# A nanobody against a Bradyrhizobium SGNH hydrolase-type esterase

The starting design is a 121-residue nanobody that sits against helices and a short strand of its target, an SGNH hydrolase-type esterase domain-containing protein from Bradyrhizobium.

Target sequence: MIRKLVRKLTSIGWRGHLHLDIRRQMIGFHLDQAGDQSILLCGDSRVEAAFLPSSIAGLPVVNAGIGGATISLVGDELAGIIGARRVRLLVVSAGVNDAKMKNRATSSASDFRTNLQATVEKLARSAERILLTTIPPVENGKPLGPRFYDGALICEFNGEIASCAEESGVDFLDLAAPMSNENRELIAGMSTDGVHLSRIGYETWRPVLVAAIERLLDK

Starting nanobody: QVQLVESGGGSVQAGGSLRLSCAASGVTVDLAYMGWFRQAPGKQREFVAAIVWGTGKQYYADSVKGRFTITRDNAKNTMYLQMDSLKPEDTAVYYCNALAMDSPAIMRVYWGQGTQVTVSS

Co-folded model of the target and the binder:
Amino acid sequence: MIRKLVRKLTSIGWRGHLHLDIRRQMIGFHLDQAGDQSILLCGDSRVEAAFLPSSIAGLPVVNAGIGGATISLVGDELAGIIGARRVRLLVVSAGVNDAKMKNRATSSASDFRTNLQATVEKLARSAERILLTTIPPVENGKPLGPRFYDGALICEFNGEIASCAEESGVDFLDLAAPMSNENRELIAGMSTDGVHLSRIGYETWRPVLVAAIERLLDK
Amino acid sequence: QVQLVESGGGSVQAGGSLRLSCAASGVTVDLAYMGWFRQAPGKQREFVAAIVWGTGKQYYADSVKGRFTITRDNAKNTMYLQMDSLKPEDTAVYYCNALAMDSPAIMRVYWGQGTQVTVSS
């Protein structure tokens, strides 16, 4: 119905709509090539932009990051993209976009928790196991840092992720911890612009994520 | 819960070597990863090296590649960092960290107390 299309165009800009269509197709193609026992990493631009190993624990890895995605968009899109398949492990690493300052008046930790829980429920049949990660914070003193993303809210969201994983019986990884300084900000140099990870940021991000996945999939 | 104890820090002249150790202990120790971070005075903490516990796969920051070697002894739940060709800019407090299973579903990060490494010119 035209109503669904208009809603998509007004909530996601024209370029965002095209990007999403391309990502849907590419993730689908990669899932077909990976087969029944794949590892799917989903989330936002931090996932989409990452170099990932082609396999972890002997299973193929599919990058299902979607730049700009909120936690709700991950749930809304990935359930459909995965379709009737059931992946071995689904890693959900998202939430920084839920903390954008321009939406501060309509965002809260309880809204994020509701959306996160709905996303976990939507994806429950899509994977044998789900791993939720905490959200690496933004870097102070950068253009897309605390002026654009609410750091205190990100910390609250990370509490909600931990609680949601426990209540839902899914796995949990504190990915933000090794990437955060004493002020709960991204360690200096770990981003290019405040939100997108630099080479140094991925040097910390990648080993932690790979190790967690290997431990969960090993005997 | 997991406790991490670093040792092997000290003072050395530029070009010298040191070997750091970090032992993990606790009621039940189930490691996924161990790693090293460092923090120089007035600077932010930075990643140095990590080892995936199950496979032994190693990761290094670009600043230490070729000079530092991370290894593990699974039986002792102990990680080592061999630091060769040390430079004054390697001067820092070195922190061990670990990713360990707290319960069947929860992986959390633990930190050691830190050990001082001082490299004089």

Numbering is sequential along each chain, with no antibody scheme, and every residue named here with a number above 121 is the target's. All structures and binding effects are computed from a model of the interface, not measured.

The nanobody's CDR3 runs beside the target strand, making backbone hydrogen bonds to F172 and D174. CDR1 and CDR2 cover the helical surface from P207 to R215, while framework residues reach P178, S180, I187, R199 and E203. Each round makes one or two substitutions in the parent sequence, meaning the best design up to that point.

## CDR3 and the neighboring helical surface

Round 1 is I106M/V109A, both in CDR3. The binder's I106 only grazes target F172, while V109 rests on A177 and P178. Predicted binding is improved, and the pair enters the parent sequence. M106 lies against A162 and F172, and binder R108 also meets F172, whereas A109 keeps only light contacts and D62 loses its backbone hydrogen bond to E203. The longer, flexible methionine plausibly covers surface that isoleucine misses, though neither substitution is tested alone.

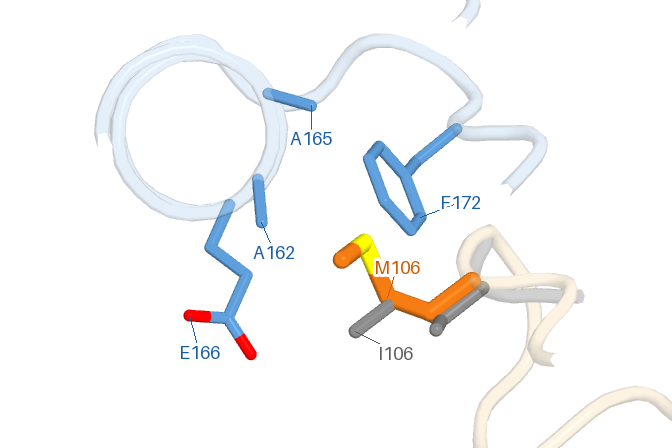
I106M beside target A162, E166 and F172, with the old side chain gray, the new one orange and target residues blue. Only one of the repeated predictions is pictured each time, with dashes for its possible hydrogen bonds; a bond that most other predictions lack is treated as absent in the text.

Round 2, Y59I, replaces a CDR2 tyrosine that leans on target P207. Predicted binding is greatly reduced. I59 still touches P207, but binder Y33 loses both P207 and A211. Aromatic rings stack well on proline, and a shorter, beta-branched side chain may seat this part of the binder differently on the helix.

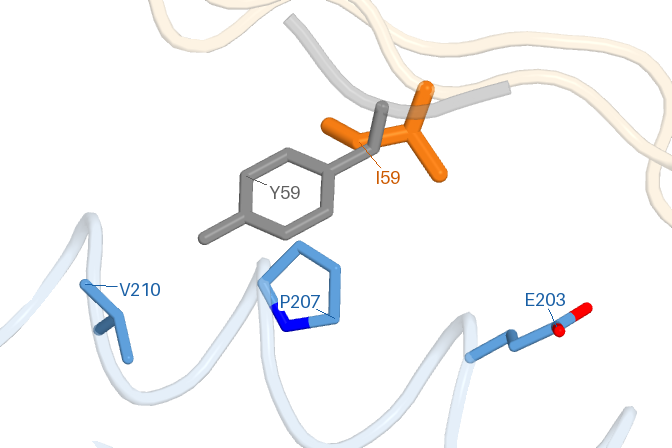
Y59I with target E203, P207 and V210.

Round 3 combines Y59P/M107R. Y59 contacts P207, and M107 nestles among target L173, A212 and L216 while its backbone bonds to F172 and D174. The pair sharply reduces predicted binding, and the variant cannot be placed reliably. Proline could distort the binder's backbone, and arginine would bring charge into a hydrophobic patch, so either could be responsible.

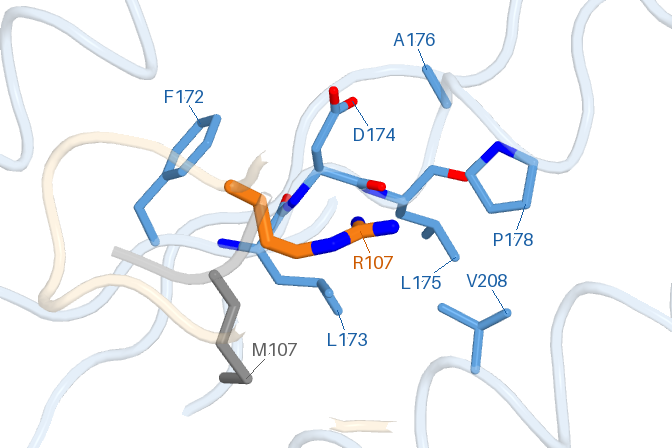
M107R laid onto the earlier design's pose, near target F172, L173, D174 and V208.

In round 4, D30F changes the CDR1 aspartate that forms a salt bridge with target R215. Predicted binding is much reduced, with no dependable model of the complex. Phenylalanine cannot pair with the arginine's charge, which suggests that the salt bridge matters.

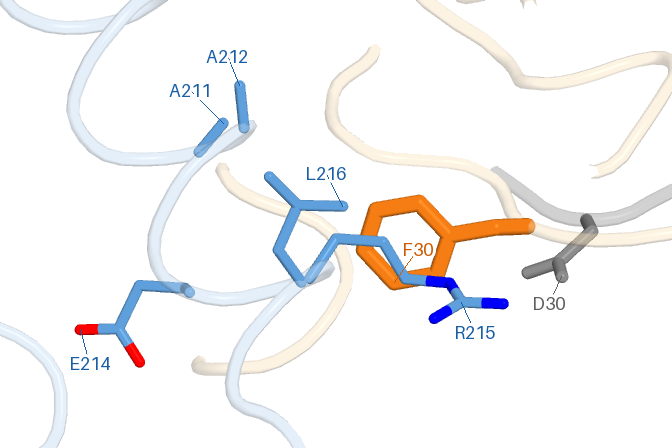
D30F superimposed on the earlier design's pose, with target A211, E214 and R215.

Round 5 is L99F, at a CDR3 position touching target L173 and V208. This improves predicted binding, and F99 is carried forward. The ring keeps both contacts and adds P178; elsewhere, binder Q44 picks up I187 and D62 regains its bond to E203. Phenylalanine probably spans the nonpolar space between strand and helices more fully than leucine.

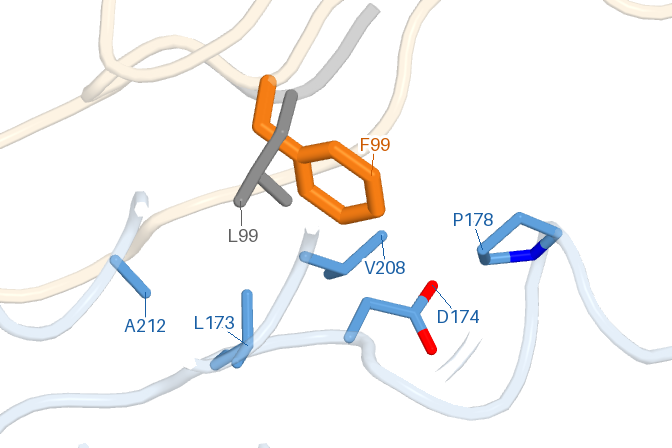
L99F among target L173, P178, V208 and A212.

## CDR1 and the patch around L173 and V208

Round 6 introduces A32D/M106R. Binder A32 sits against target R215, and M106 now touches A162, E166 and F172. Predicted binding is strongly reduced, and the binding mode becomes uncertain. Both new charges look complementary on paper, aspartate near R215 and arginine near E166. One or both may shed water at a close contact without reaching the geometry for a compensating salt bridge.

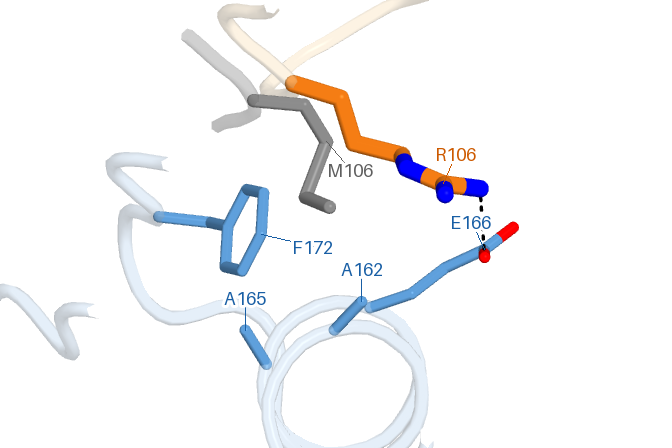
M106R near target A162, E166 and F172.

Round 7, Y33W/F99Y, alters two aromatics. Y33 covers target P207, V208 and A211, and F99 bridges L173, P178 and V208. The result is a large reduction in predicted binding. Y99 keeps its neighbors and adds a hydrogen bond to the D174 backbone, but W33 lacks the P207 contact. Binder F47 and D62 each lose an interaction with E203, and V52 loses E214. The added bulk may shift the nanobody, costing more than a new hydrogen bond returns.

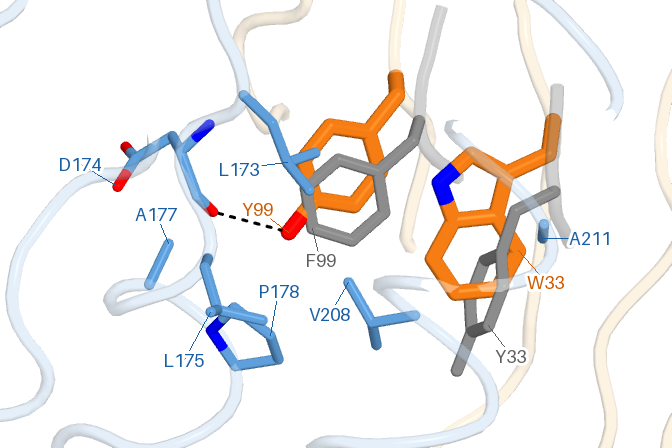
Y33W and F99Y with target L173, D174, P178, V208 and A211.

Round 8 is L31M/F99W. L31 only brushes target R215, while F99 lies between L173, P178 and V208. Predicted binding is greatly reduced, and no trustworthy pose emerges. Tryptophan may be too large for this space, although an effect of M31 on CDR1 cannot be excluded.

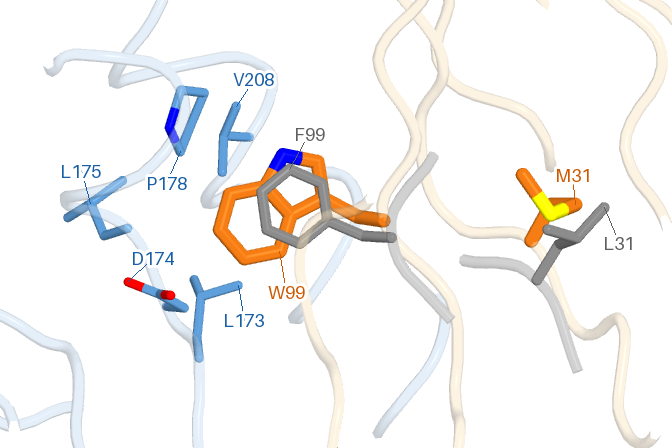
L31M and F99W, shown with target L173, P178 and V208.

## CDR1 and CDR2 along P207 to R215

Round 9 pairs A32Y/Y59M, at positions that contact target R215 and P207, respectively. Together they reduce predicted binding severely, leaving the nanobody's placement unresolved. Tyrosine may crowd R215 where a methyl group fits, and methionine gives up the ring against P207, but their effects cannot be separated.

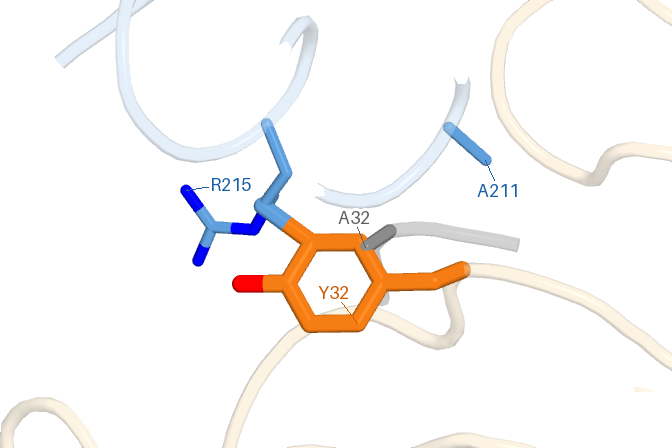
A32Y beside target A211 and R215.

Round 10 makes V52M/F99K. V52 in CDR2 rests on target A211 and E214, and F99 on L173, P178 and V208. Predicted binding is far lower, and the model settles on no clear arrangement. Burying lysine among nonpolar residues is a likely cost, and methionine may also be too long for the valine's site.

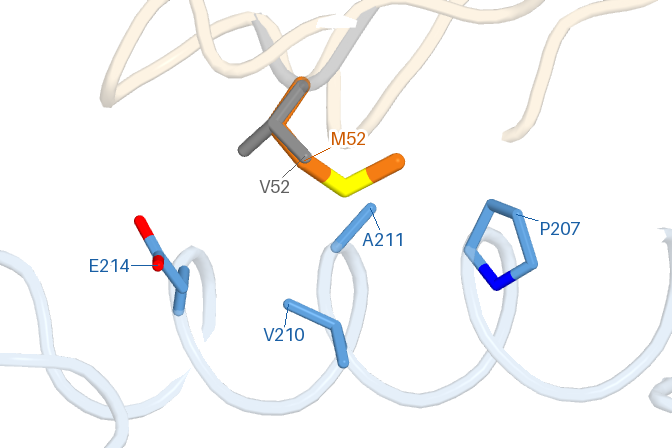
V52M laid onto the earlier design's pose, near target P207, V210, A211 and E214.

Round 11 is Y59D alone, replacing the ring on target P207. Predicted binding is heavily reduced, with no reliable structure to inspect. Aspartate offers the proline little nonpolar surface, and it may also be repelled by nearby E203.

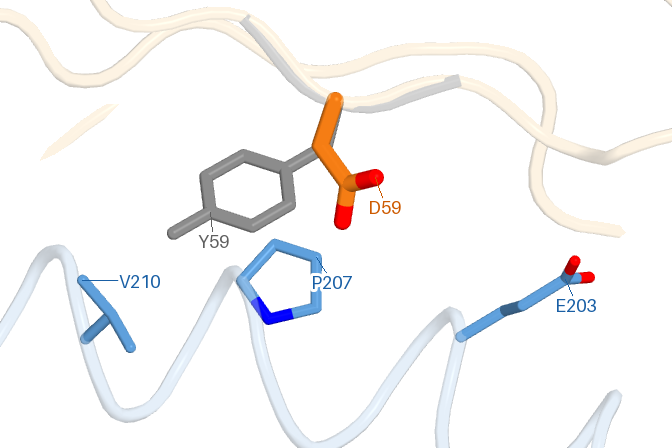
Y59D overlaid on the earlier design's pose, with target E203, P207 and V210.

In round 12, Y33G changes the tyrosine lying across target P207, V208 and A211. The substitution greatly reduces predicted binding, and the complex is no longer well defined. Glycine presumably leaves that hydrophobic face uncovered and may loosen CDR1 as well.

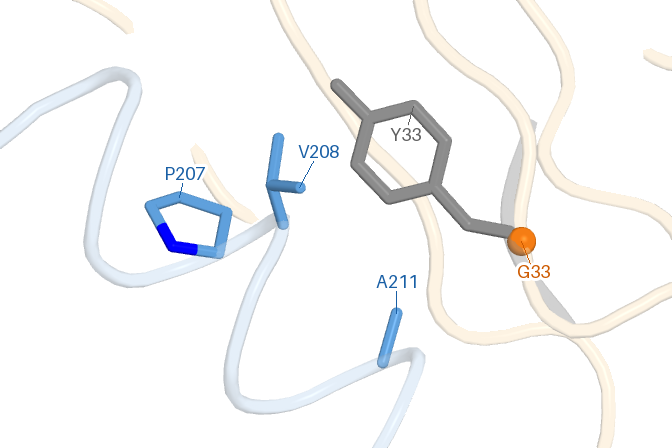
Y33G opposite target P207, V208 and A211.

## From the helix to the strand edge

Round 13 is M107Y. In the parent sequence, M107 contacts target L173, A212, R215 and L216, with backbone bonds to F172 and D174. Predicted binding is reduced by a wide margin. Of those interactions, Y107 keeps only L216 and the F172 bond. Binder L31 and A105 gain contacts with R215 and D171, while F47 and D62 lose ones with E203. The rigid ring apparently cannot settle where methionine does, and may disturb the backbone pairing.

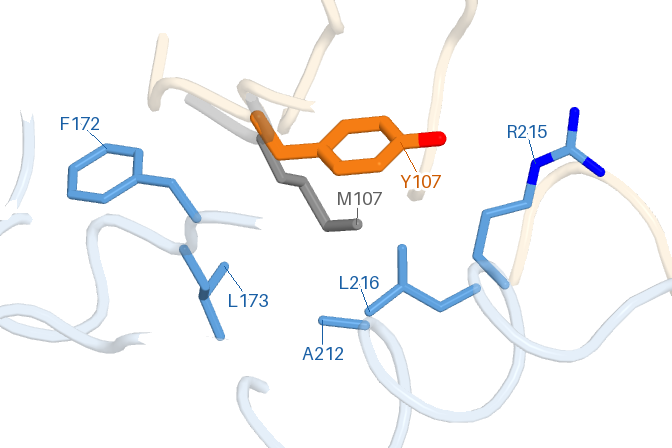
M107Y with target F172, L173, A212, R215 and L216.

Round 14, A32E, replaces the alanine against target R215. Predicted binding is sharply reduced, and the pose is too uncertain to read contacts from. This isolates position 32, where aspartate and tyrosine appear only alongside other substitutions. All three results fit a site with little room beyond a methyl group, even for a complementary charge.

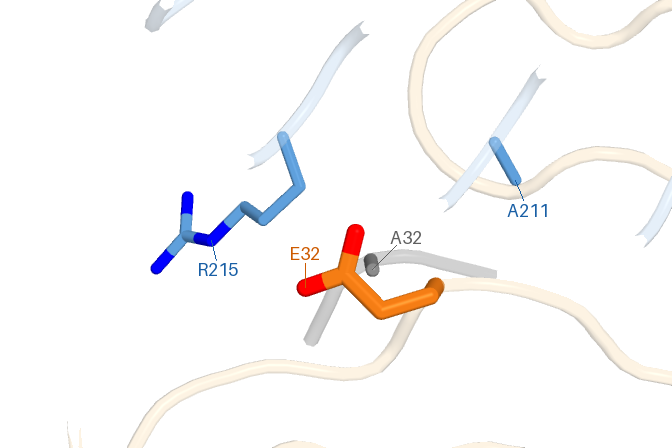
A32E next to target A211 and R215.

Round 15 returns to the tyrosine on target P207 with Y59L. Predicted binding is essentially unchanged, so the parent sequence keeps Y59. Leucine reaches P207, V210 and A211; binder L31 and V52 gain contacts with R215, and R45 bonds to the P178 backbone. In exchange, Y33 loses P207, F47 loses E203 and D62 loses its salt bridge to R199. The contacts do not fully explain why leucine fares so much better than isoleucine, but branching farther from the backbone may let it spread over the helix.

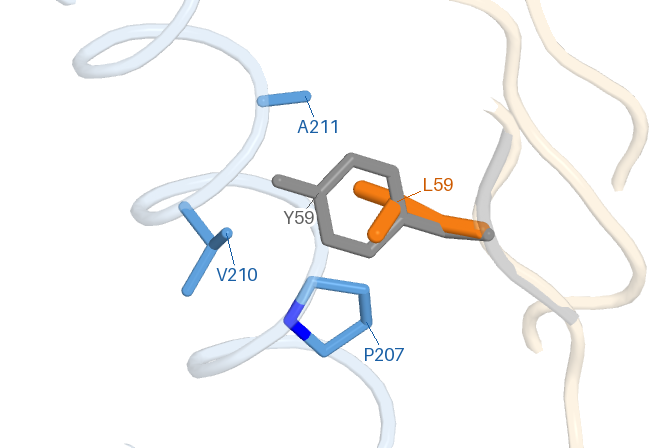
Y59L with the old binder laid onto the new pose, beside target P207, V210 and A211.

Round 16 is F99L/A105R. F99 touches target L173, P178 and V208, while A105 makes a backbone hydrogen bond with F172. The pair leaves predicted binding about unchanged and is not kept. L99 contacts L173 and A212 but gives up P178 and V208. R105 retains the F172 bond, lies along G169 and V170, and hydrogen bonds to the G169 backbone. Since round 5 favors phenylalanine at 99, a gain from arginine may be offsetting the return to leucine.

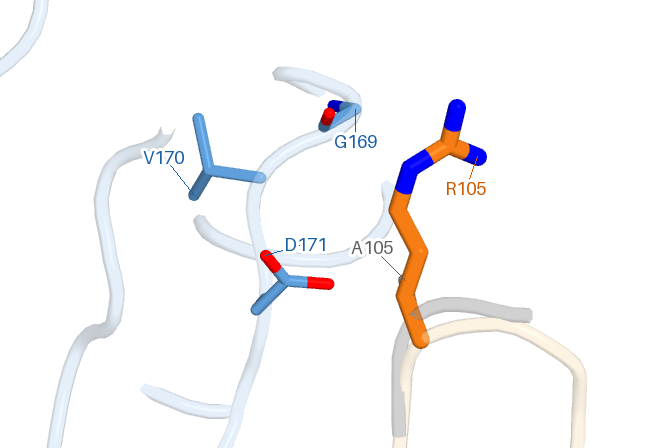
A105R alongside target G169, V170 and D171.

Round 17 combines A105R/M107L. Both old residues bond to the backbone of target F172, and M107 also bonds to D174 and touches L173, A212, R215 and L216. Predicted binding is improved, and both substitutions join the parent sequence. R105 again bonds to G169 and now extends along G169, V170 and D171. L107 keeps all of methionine's partners except R215, the backbone pairing holds, and binder T55 comes against E214. Round 16 hints that arginine contributes, but the share due to leucine is unknown.

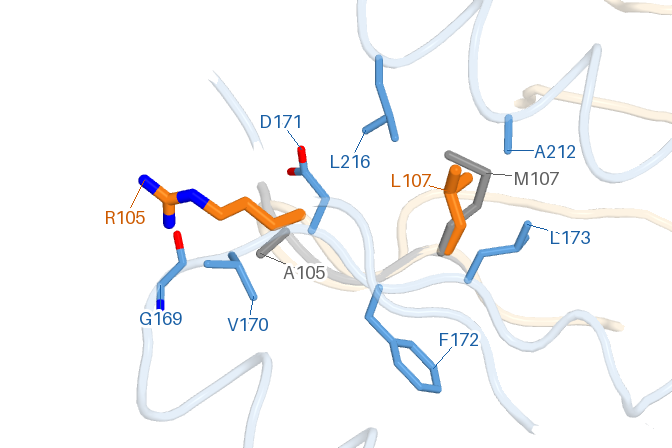
A105R and M107L with target G169, V170, D171, L173, A212 and L216.

## The interface as a whole

The best design overall comes from round 17 and carries L99F/A105R/I106M/M107L/V109A, all in CDR3. Its predicted binding is greatly improved over the start, and its interface is modelled with confidence.

Final sequence: QVQLVESGGGSVQAGGSLRLSCAASGVTVDLAYMGWFRQAPGKQREFVAAIVWGTGKQYYADSVKGRFTITRDNAKNTMYLQMDSLKPEDTAVYYCNAFAMDSPRMLRAYWGQGTQVTVSS

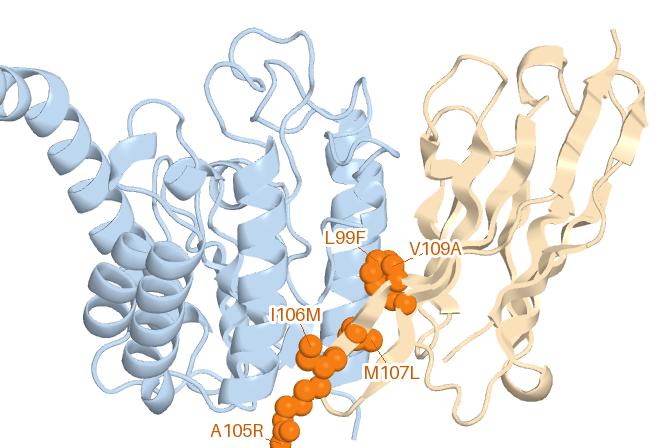
The whole final complex, with the target pale blue, the binder pale orange and side chains that differ from the start as orange spheres.

The predictions favor a CDR3 whose backbone pairs with target F172 and D174 through positions 105 and 107, with well-fitted hydrophobic side chains around L173. That means phenylalanine at 99 and leucine or methionine, rather than tyrosine, at 107. Arginine at 105 and methionine at 106 extend the contact toward G169 and A162, although they, like alanine at 109, are supported only by paired substitutions.

Along the helix, the predictions favor keeping the binder's aspartate at 30 and small alanine at 32 against R215, and tyrosine at 33 over P207, V208 and A211. Position 59 accepts tyrosine or leucine, but not isoleucine or aspartate. Tyrosine, tryptophan or lysine at 99 and arginine at 106 or 107 are also suspect, though each is seen only in a pair. In general, the predictions argue against extra bulk or charge at snug nonpolar contacts, even when the target offers an opposite charge nearby.